# Designing a minibinder for the sheet edge of phosphopantetheine adenylyltransferase

The surface this binder covers, on bacterial phosphopantetheine adenylyltransferase, is the exposed edge of a beta sheet and the helices on either side. The binder, a 63-residue miniprotein, lays its first strand along that edge and brings its own helices against the flanks.

Target sequence: MGKRVVYPGTFDPPHYGHLDIVKRSARIFDEVVVAVAKKPRKFLLFDAEERVKMFEKMVEDIPNVEVKMFDCLLVDFMKREGINVIVRGVRLFTDFEYELQIALTNYKLAGVETVFMMPSQEYIHISSTIVRDVASYCGDLDNMVHPYVKQKLREKFNCGS

Starting binder sequence: MKVLVILLEIEEGEDGEEEVDVYPSMGDNPDDVSEESFESSRVDRLTVDEARELVDSLLDAAQ

In silico complex, binder last:
């Protein structure tokens, strides 16, 4: 019996750094659930349904990945889905000790395991904050996000064709 | 039941084959899991299939 894991996040918007982690995880685990956190819209560029659709477009060619939305504690979502393993991306410039403390806290709270996935150097610099900032000036997004996500960003900021 | 945290790195090796490095850290309680334990426990140059088997085995052992 294979392992089913969750990759949680806000994904506002999803980008190639997120896709890289999902692709790598999909090679190691039997099923990967991308779990999109709903969160209040006034703090996010896109609502949850939009972010789910964006991620679905990014992963449509990966058969063992599904995208779901949750509006509860992550560990409660995991219990309902029968998932005991969390995947998180770890960047070279991220404080790994901080991420380790979060993983150990989740273990203490709910008995869940954490697997850290290293991204490729090509995508390590991408964040949703940088993506949103570049998009707000109608900048070049081609190496940062999927074409569908690029289209939605350009519509949001009225960047023309 | 053991506390387990795993770090995974997948890279393209020579001849285009993917190689996986697995850095497990496992102990009887959270205080046994540290950055030092990841370095001492590294298993490198696994095929994807070998890495899947190892990770599955580690997760099963922790539960």
């Amino acid at each position: 019996m294979g392992k089913r894991v969750v990759y949680p996040g806000t994904f506002d918007p999803p980008h190639y750094g997120h896709l890289d982690i999902v692709k790598r995880s999909a090679r190691i685990f039997d099923e990967v659930v991308v779990a999109v956190a709903k969160k209040p819209r006034k703090f996010l560029l896109f609502d949850a349904e939009e972010r789910v659709k964006m991620f679905e477009k990014m992963v449509e060619d990966i058969p063992n990945v599904e995208v779901k939305m949750f509006d509860c504690l992550l560990v409660d979502f995991m219990k309902r889905e029968g998932i005991n393993v969390i995947v998180r991306g770890v960047r070279l410039f991220t404080d790994f000790e901080y991420e380790l403390q979060i993983a150990l806290t989740n273990y203490k709270l709910a008995g869940v395991e954490t697997v850290f996935m290293m991204p490729s150097q090509e995508y390590i610099h991408i964040s949703s904050t940088i993506v949103r900032d570049v998009a707000s000036y109608c900048g070049d997004l081609d190496n940062m996000v999927h074409p569908y996500v690029k289209q939605k960003l350009r519509e949001k900021f009225n960047c023309g064709s | 039941m053991k506390v387990l945290v795993i770090l995974l790195e997948i890279e393209e090796g020579e001849d285009g084959e993917e190689e996986v490095d697995v850095y497990p850290s496992m102990g009887d309680n959270p205080d046994d899991v540290s950055e030092e334990s990841f370095e001492s426990s590294r298993v490198d140059r696994l095929t994807v299939d070998e890495a899947r088997e190892l990770v599955d085995s580690l997760l099963d052992a922790a539960q």

Every structure and every reported effect here comes from computation, not measurement. Each round makes one or more swaps in the baseline, the best design so far, and is compared with it. Swapped residues always belong to the binder, and target residues are marked as such.

## The paired strand and its surroundings

Round 1 swaps methionine 1 to asparagine, valine 5 to leucine and proline 30 to tyrosine. Met1 rests on target Tyr107, Val5 on target Leu100 and Phe116, and Pro30 on target Leu104. Predicted affinity is essentially unchanged, so the baseline stays. Asn1 makes a backbone hydrogen bond with target Tyr107, Leu5 keeps valine's partners, and Tyr30 adds target Leu100 and Gln101. Extra contacts need not bring a gain.

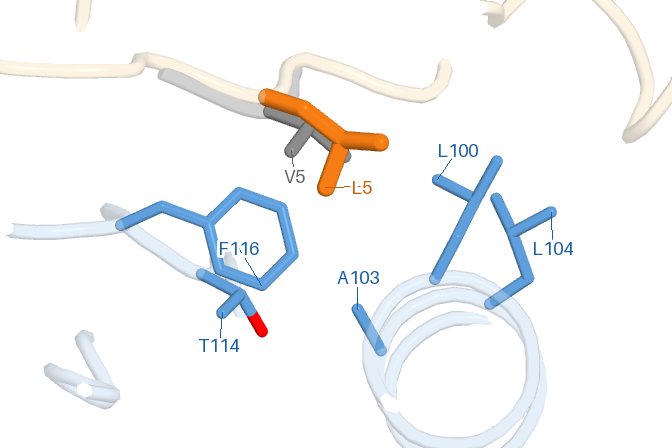
Valine 5 to leucine near target Leu100 and Phe116, with the old side chain gray, the new one orange and target residues blue. The close-ups each come from a single predicted structure, whose polar contacts are dashed; the text counts only contacts that most of the models share.

Round 2 changes isoleucine 6 to arginine. Ile6 pairs through backbone hydrogen bonds with target Thr114 and Phe116, and its side chain touches target Val115. The predicted effect is strongly negative, with no reliable placement of the binder. A long, charged side chain probably fits poorly at the hydrophobic center of the pairing.

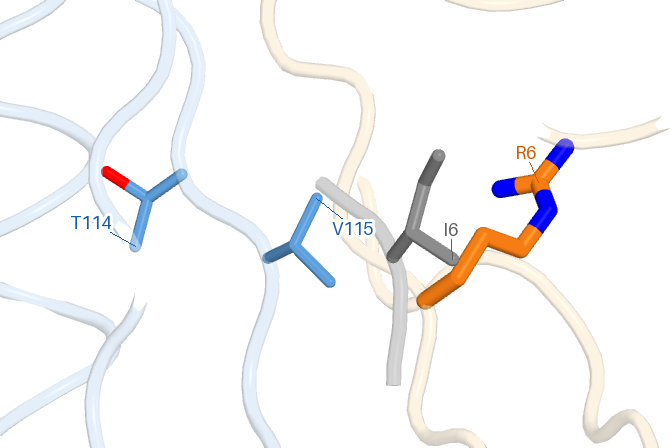
Isoleucine 6 to arginine beside target Thr114 and Val115.

Round 3 combines valine 5 to glutamate, aspartate 56 to arginine and leucine 59 to phenylalanine. Val5 contacts target Leu100 and Phe116, Asp56 grazes target Lys3, and Leu59 lies against target Lys3, Val85 and Glu113. The variant ranks far lower, and its position is uncertain. Burying a charge at position 5 is a plausible cause, though the swaps cannot be separated.

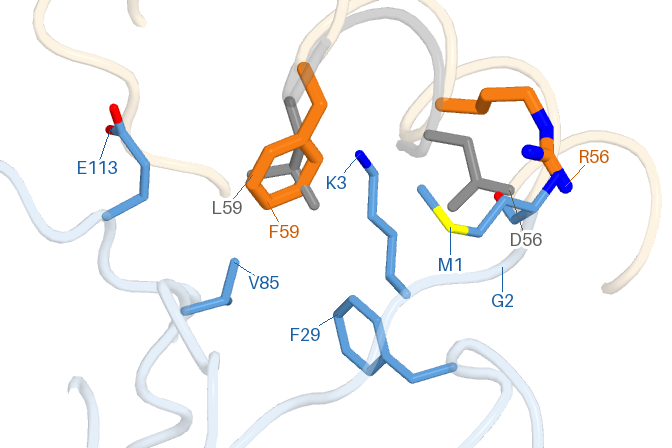
Leucine 59 to phenylalanine and aspartate 56 to arginine, overlaid on the baseline pose near target Lys3, Val85 and Glu113.

Round 4 takes glutamate 9 to leucine, where the old side chain leans on target Met118. This design comes out ahead in the prediction and becomes the baseline. Leu9 touches the same methionine, likely a better partner for a hydrocarbon than for an acid. The gain comes even though Leu7 loses its contact with target Met118 and Leu8 its backbone hydrogen bond to it.

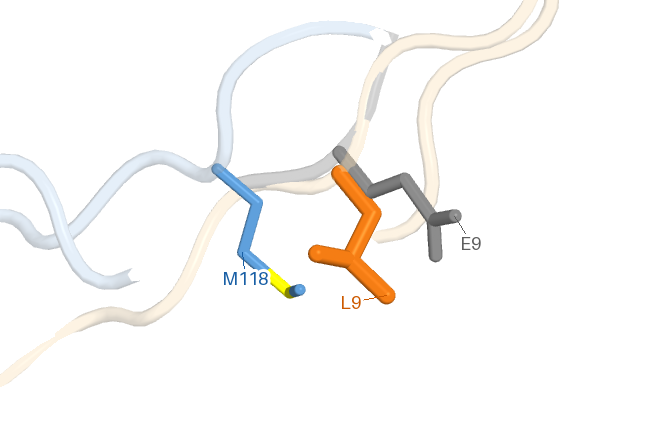
Glutamate 9 to leucine next to target Met118.

## The helices on either flank

Round 5 swaps lysine 2 to aspartate, glutamate 35 to glutamine and alanine 51 to methionine. Lys2 brushes target Tyr107 and Glu113, Glu35 touches target Phe96 near the like-charged target Glu97, and Ala51 just reaches target Ile28. Predicted affinity decreases sharply, leaving no dependable pose. Asp2 may repel target Glu113, or Met51 may lack room.

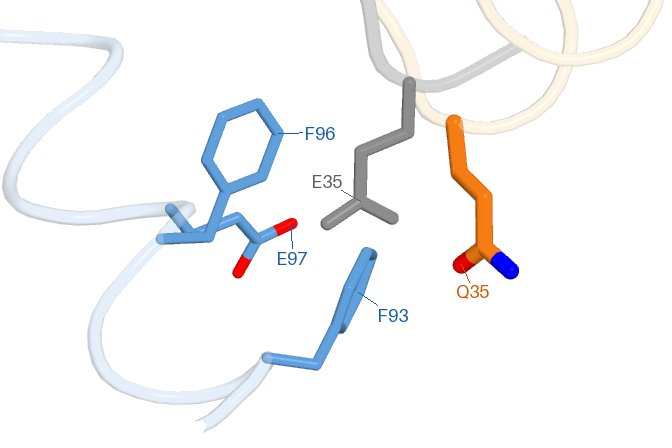
Glutamate 35 to glutamine near target Phe93, Phe96 and Glu97.

Round 6 brings glutamate 11 to isoleucine, leucine 59 to glutamine and aspartate 60 to isoleucine. Glu11 skims target Arg24, Leu59 sits on target Lys3, Val85 and Glu113, and Asp60 forms a salt bridge with target Lys3. The design falls far behind in the prediction and has no convincing placement. Losing a hydrophobic contact and a charge pair together may loosen this end of the helix.

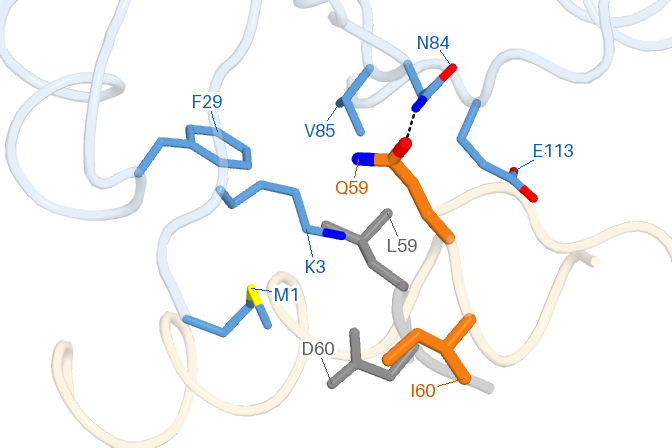
Leucine 59 to glutamine and aspartate 60 to isoleucine near target Lys3, Val85 and Glu113.

Round 7 tries glutamate 18 to phenylalanine, valine 33 to alanine and leucine 59 to phenylalanine. Glu18 bridges to target Arg27, Val33 contacts target Leu100 and Leu104, and Leu59 has the partners just described. The predicted effect is negative. Phe59 keeps those partners, but Phe18 merely rests on the arginine, Ala33 hardly reaches target Leu100, and Asp60 loses its salt bridge. Weaker charge pairing and thinner packing could both contribute.

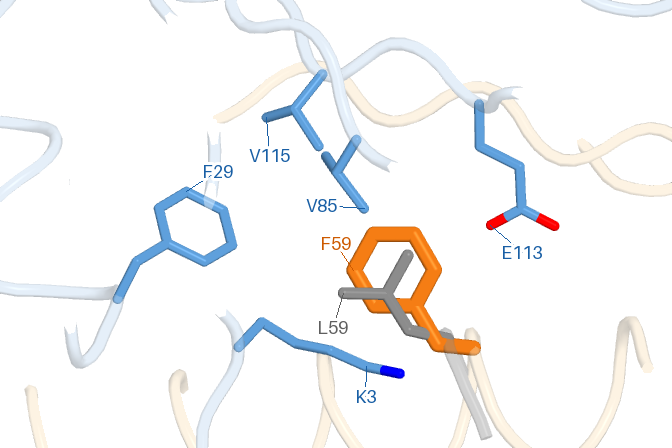
Leucine 59 to phenylalanine among target Lys3, Val85 and Glu113.

Round 8 pairs alanine 51 to phenylalanine with arginine 52 to tryptophan. Ala51 grazes target Ile28. Arg52 lies against target Arg27 and Ile28, hydrogen bonds to their backbone, and forms a salt bridge with target Asp30. The variant ranks much lower, with no trustworthy pose. Tryptophan cannot reproduce that polar network, and the two bulky side chains may also crowd the site.

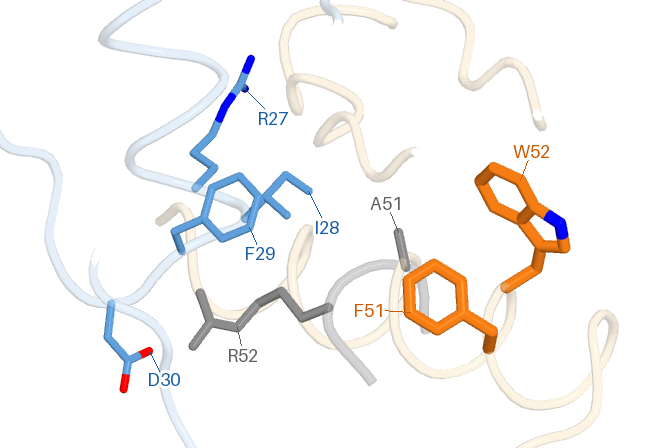
Arginine 52 to tryptophan and alanine 51 to phenylalanine, overlaid on the baseline pose near target Arg27, Ile28 and Asp30.

Round 9 changes leucine 7 to alanine, valine 33 to tyrosine and arginine 52 to glutamate. Leu7 touches target Phe116, Val33 covers target Leu100 and Leu104, and Arg52 holds the network above. Predicted affinity decreases. Tyr33 keeps valine's contacts, Ala7 touches target Leu92 instead, and Ile6 loses its hydrogen bond to target Thr114. Glu52 now sits near the like charge of target Asp30, a likely part of the cost.

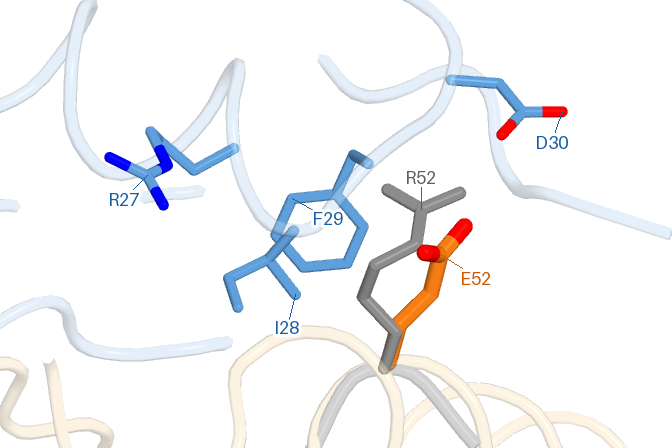
Arginine 52 to glutamate beside target Arg27, Ile28 and Asp30.

## The strand core and neighboring side chains

Round 10 swaps isoleucine 6 to tyrosine and leucine 8 to tyrosine. Both old residues pair with the target's backbone and touch target Val115, and Leu8 also contacts target Ile28 and Met117. The predicted effect is heavily negative, and the binding arrangement is unresolved. These neighbors on one face of the strand probably lack space for two aromatic rings.

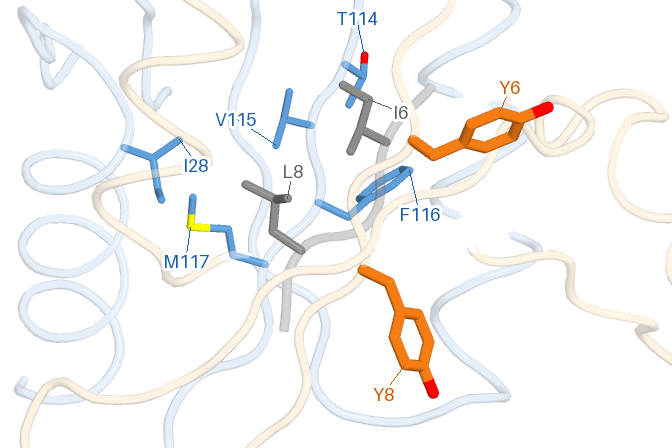
Isoleucine 6 to tyrosine and leucine 8 to tyrosine, overlaid on the baseline pose near target Ile28, Val115 and Met117.

Round 11 makes glutamate 18 to aspartate and arginine 52 to leucine. The old residues form salt bridges with target Arg27 and Asp30, respectively. The design comes out far behind in the prediction, without a reliable pose. Leucine has no side-chain hydrogen bond donors, and the shorter aspartate may not reach its partner.

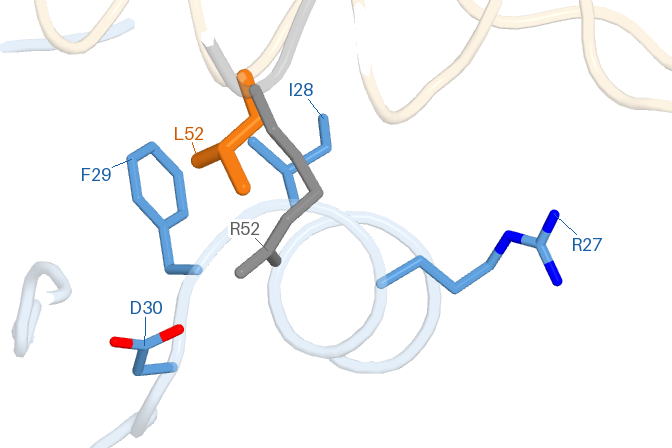
Arginine 52 to leucine near target Arg27, Ile28 and Asp30.

Round 12 changes only leucine 7 to valine, at the contact with target Phe116. It ranks about level, and the baseline is kept. Val7 touches both target Phe96 and Phe116, while Glu35 loses contact with target Phe96. A somewhat smaller hydrophobic residue seems adequate here.

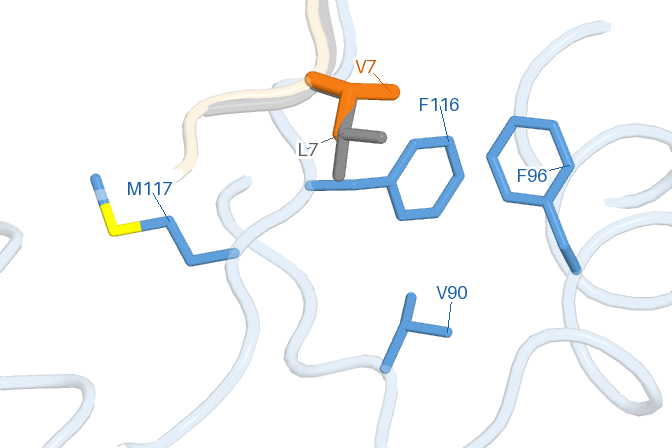
Leucine 7 to valine near target Phe96 and Phe116.

Round 13 combines methionine 26 to proline, aspartate 28 to glutamate and proline 30 to isoleucine. Only Pro30 has steady contacts, in this baseline with target Leu104, Tyr107 and Lys108. The variant ranks lower. Ile30 touches target Leu100 and Leu104 but not the other two, and Val33 loses target Leu104. Moving a proline out of the loop and another into a strand may distort the binder.

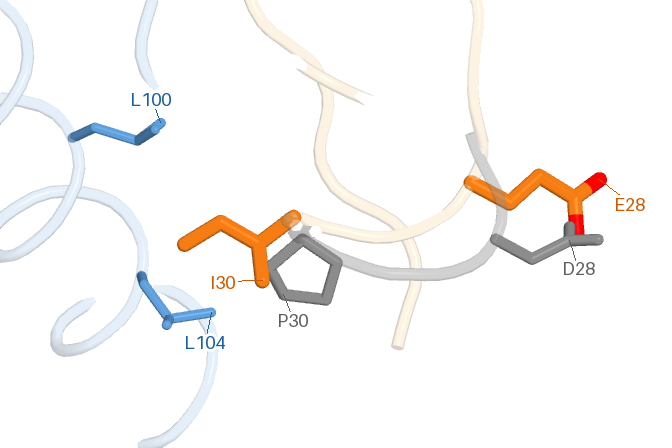
Proline 30 to isoleucine and aspartate 28 to glutamate near target Leu100 and Leu104, with the old binder overlaid on the new pose.

Round 14 swaps glutamate 35 to arginine and aspartate 60 to glutamate. Glu35 sits by target Phe96 and Glu97, and Asp60 pairs with target Lys3. The predicted effect is neutral, so neither swap is kept. Arg35 gains a salt bridge to target Glu97, while Glu60 has no lasting contact. The two changes may cancel.

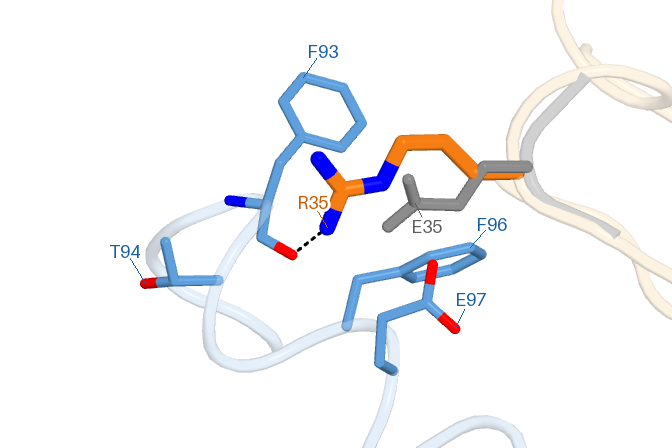
Glutamate 35 to arginine beside target Phe96 and Glu97.

Round 15 takes leucine 7 to aspartate, again at the contact with target Phe116. Predicted affinity decreases steeply, and the binder has no well-supported position. Since valine is tolerated, the likely problem is placing a charge against this hydrophobic patch.

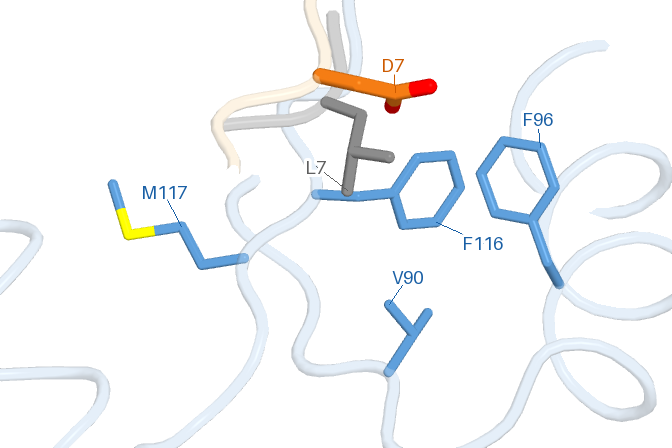
Leucine 7 to aspartate, overlaid on the baseline pose near target Phe96 and Phe116.

Round 16 joins isoleucine 6 to tyrosine with arginine 52 to glycine. Ile6 lies in the strand pairing against target Val115, and Arg52 engages target Arg27, Ile28 and Asp30. The variant ranks far lower and cannot be placed with confidence. Crowding at position 6 or loss of the arginine's network could each explain it.

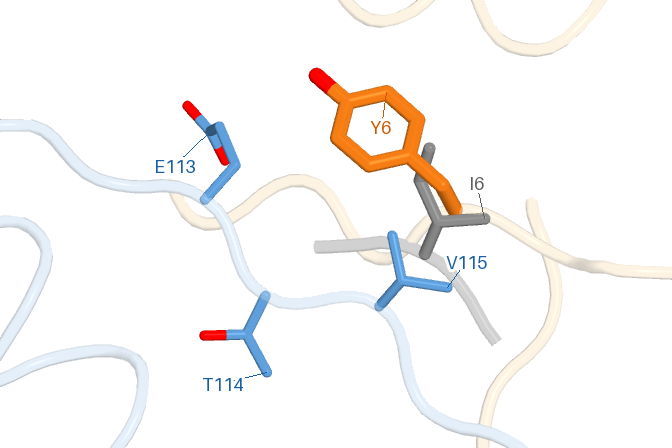
Isoleucine 6 to tyrosine near target Thr114 and Val115.

## Around target Phe96 and Arg24

Round 17 changes phenylalanine 38 to methionine. The ring contacts target Phe96 and Leu100. The predicted effect is positive, making this the baseline. Met38 keeps only target Phe96, and Val33 also loses target Leu100. The contacts do not explain the gain, though a flexible side chain might settle more easily here.

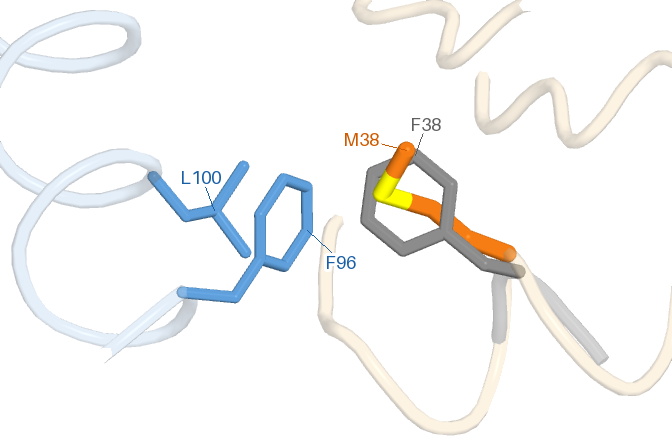
Phenylalanine 38 to methionine near target Phe96 and Leu100.

Round 18 swaps glutamate 35 to leucine and serine 40 to arginine. Glu35 touches target Phe96 close to target Glu97, while Ser40 has no regular partner. Predicted affinity increases, and both swaps are carried forward. Leu35 keeps the aromatic contact without the charge repulsion, which plausibly helps. Arg40 makes no steady contact, but its contribution is not tested separately.

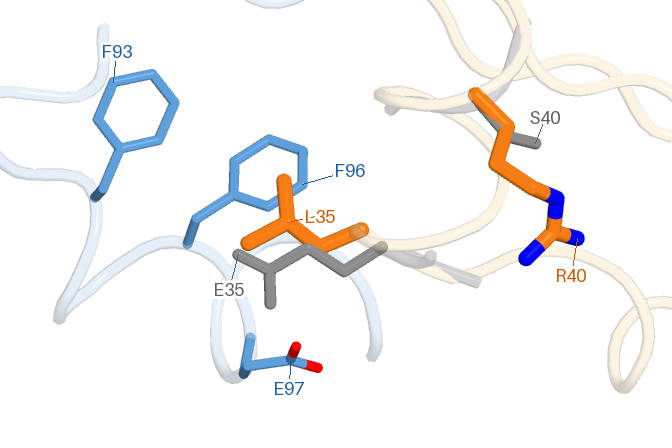
Glutamate 35 to leucine and serine 40 to arginine near target Phe93, Phe96 and Glu97.

Round 19 brings isoleucine 10 to methionine, glycine 27 to glutamate and serine 57 to arginine. Ile10 touches target Arg24 and Ile28 and makes a backbone hydrogen bond with that arginine; the other two have no persistent contacts. The design comes out ahead in the prediction and becomes the baseline. Met10 keeps the same interactions, and Glu27 and Arg57 add none, so the contacts leave the gain unexplained.

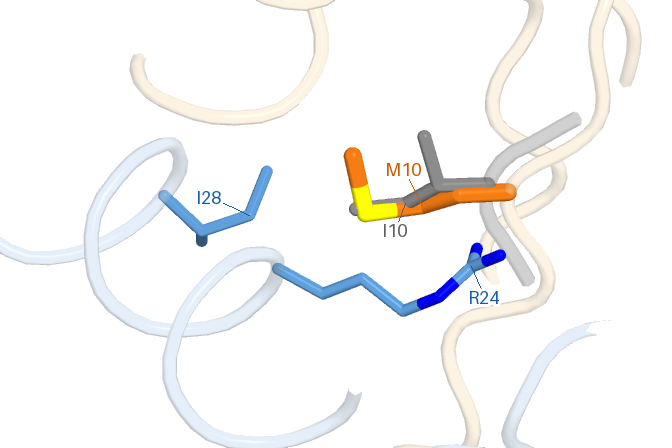
Isoleucine 10 to methionine against target Arg24 and Ile28.

## What this surface wants

The round 19 design is the best overall, ranking far higher than the start, with a confidently predicted interface. It carries the swaps from rounds 4, 17, 18 and 19.

Final binder sequence: MKVLVILLLMEEGEDGEEEVDVYPSMEDNPDDVSLESMERSRVDRLTVDEARELVDRLLDAAQ

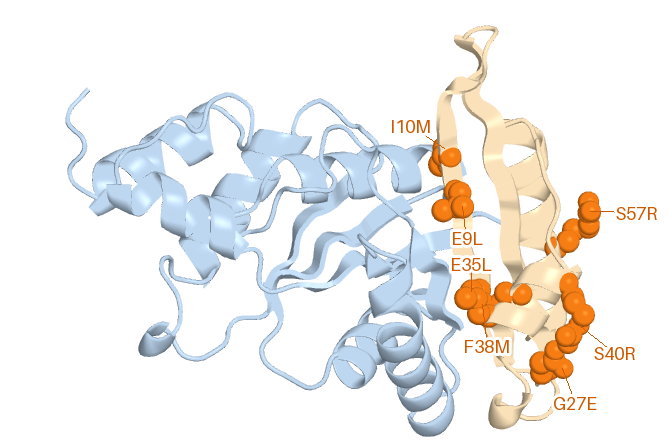
The final complex, with the target pale blue, the binder pale orange and side chains that differ from the start as orange spheres.

The predictions favor a hydrophobic binder strand, spanning positions 5 to 10, paired with the target's backbone at Thr114 and Phe116. They favor aliphatic side chains at 5, 6 and 8, leucine or valine at 7, and leucine over glutamate at 9, against target Met118. On one flank, methionine at 38 and, less certainly, leucine at 35 suit target Phe96.

On the other flank, the preferred designs keep binder Arg52 for the target's Asp30 and nearby backbone, Glu18 for target Arg27, and Leu59 against target Val85. Every variant replacing one of these ranks lower, though always with other swaps present.

The clearest things to avoid, according to the predictions, are arginine at 6 and aspartate at 7. Combined swaps also argue against an acid at 5, aromatic rings at 6 and 8, and bulky residues at 51.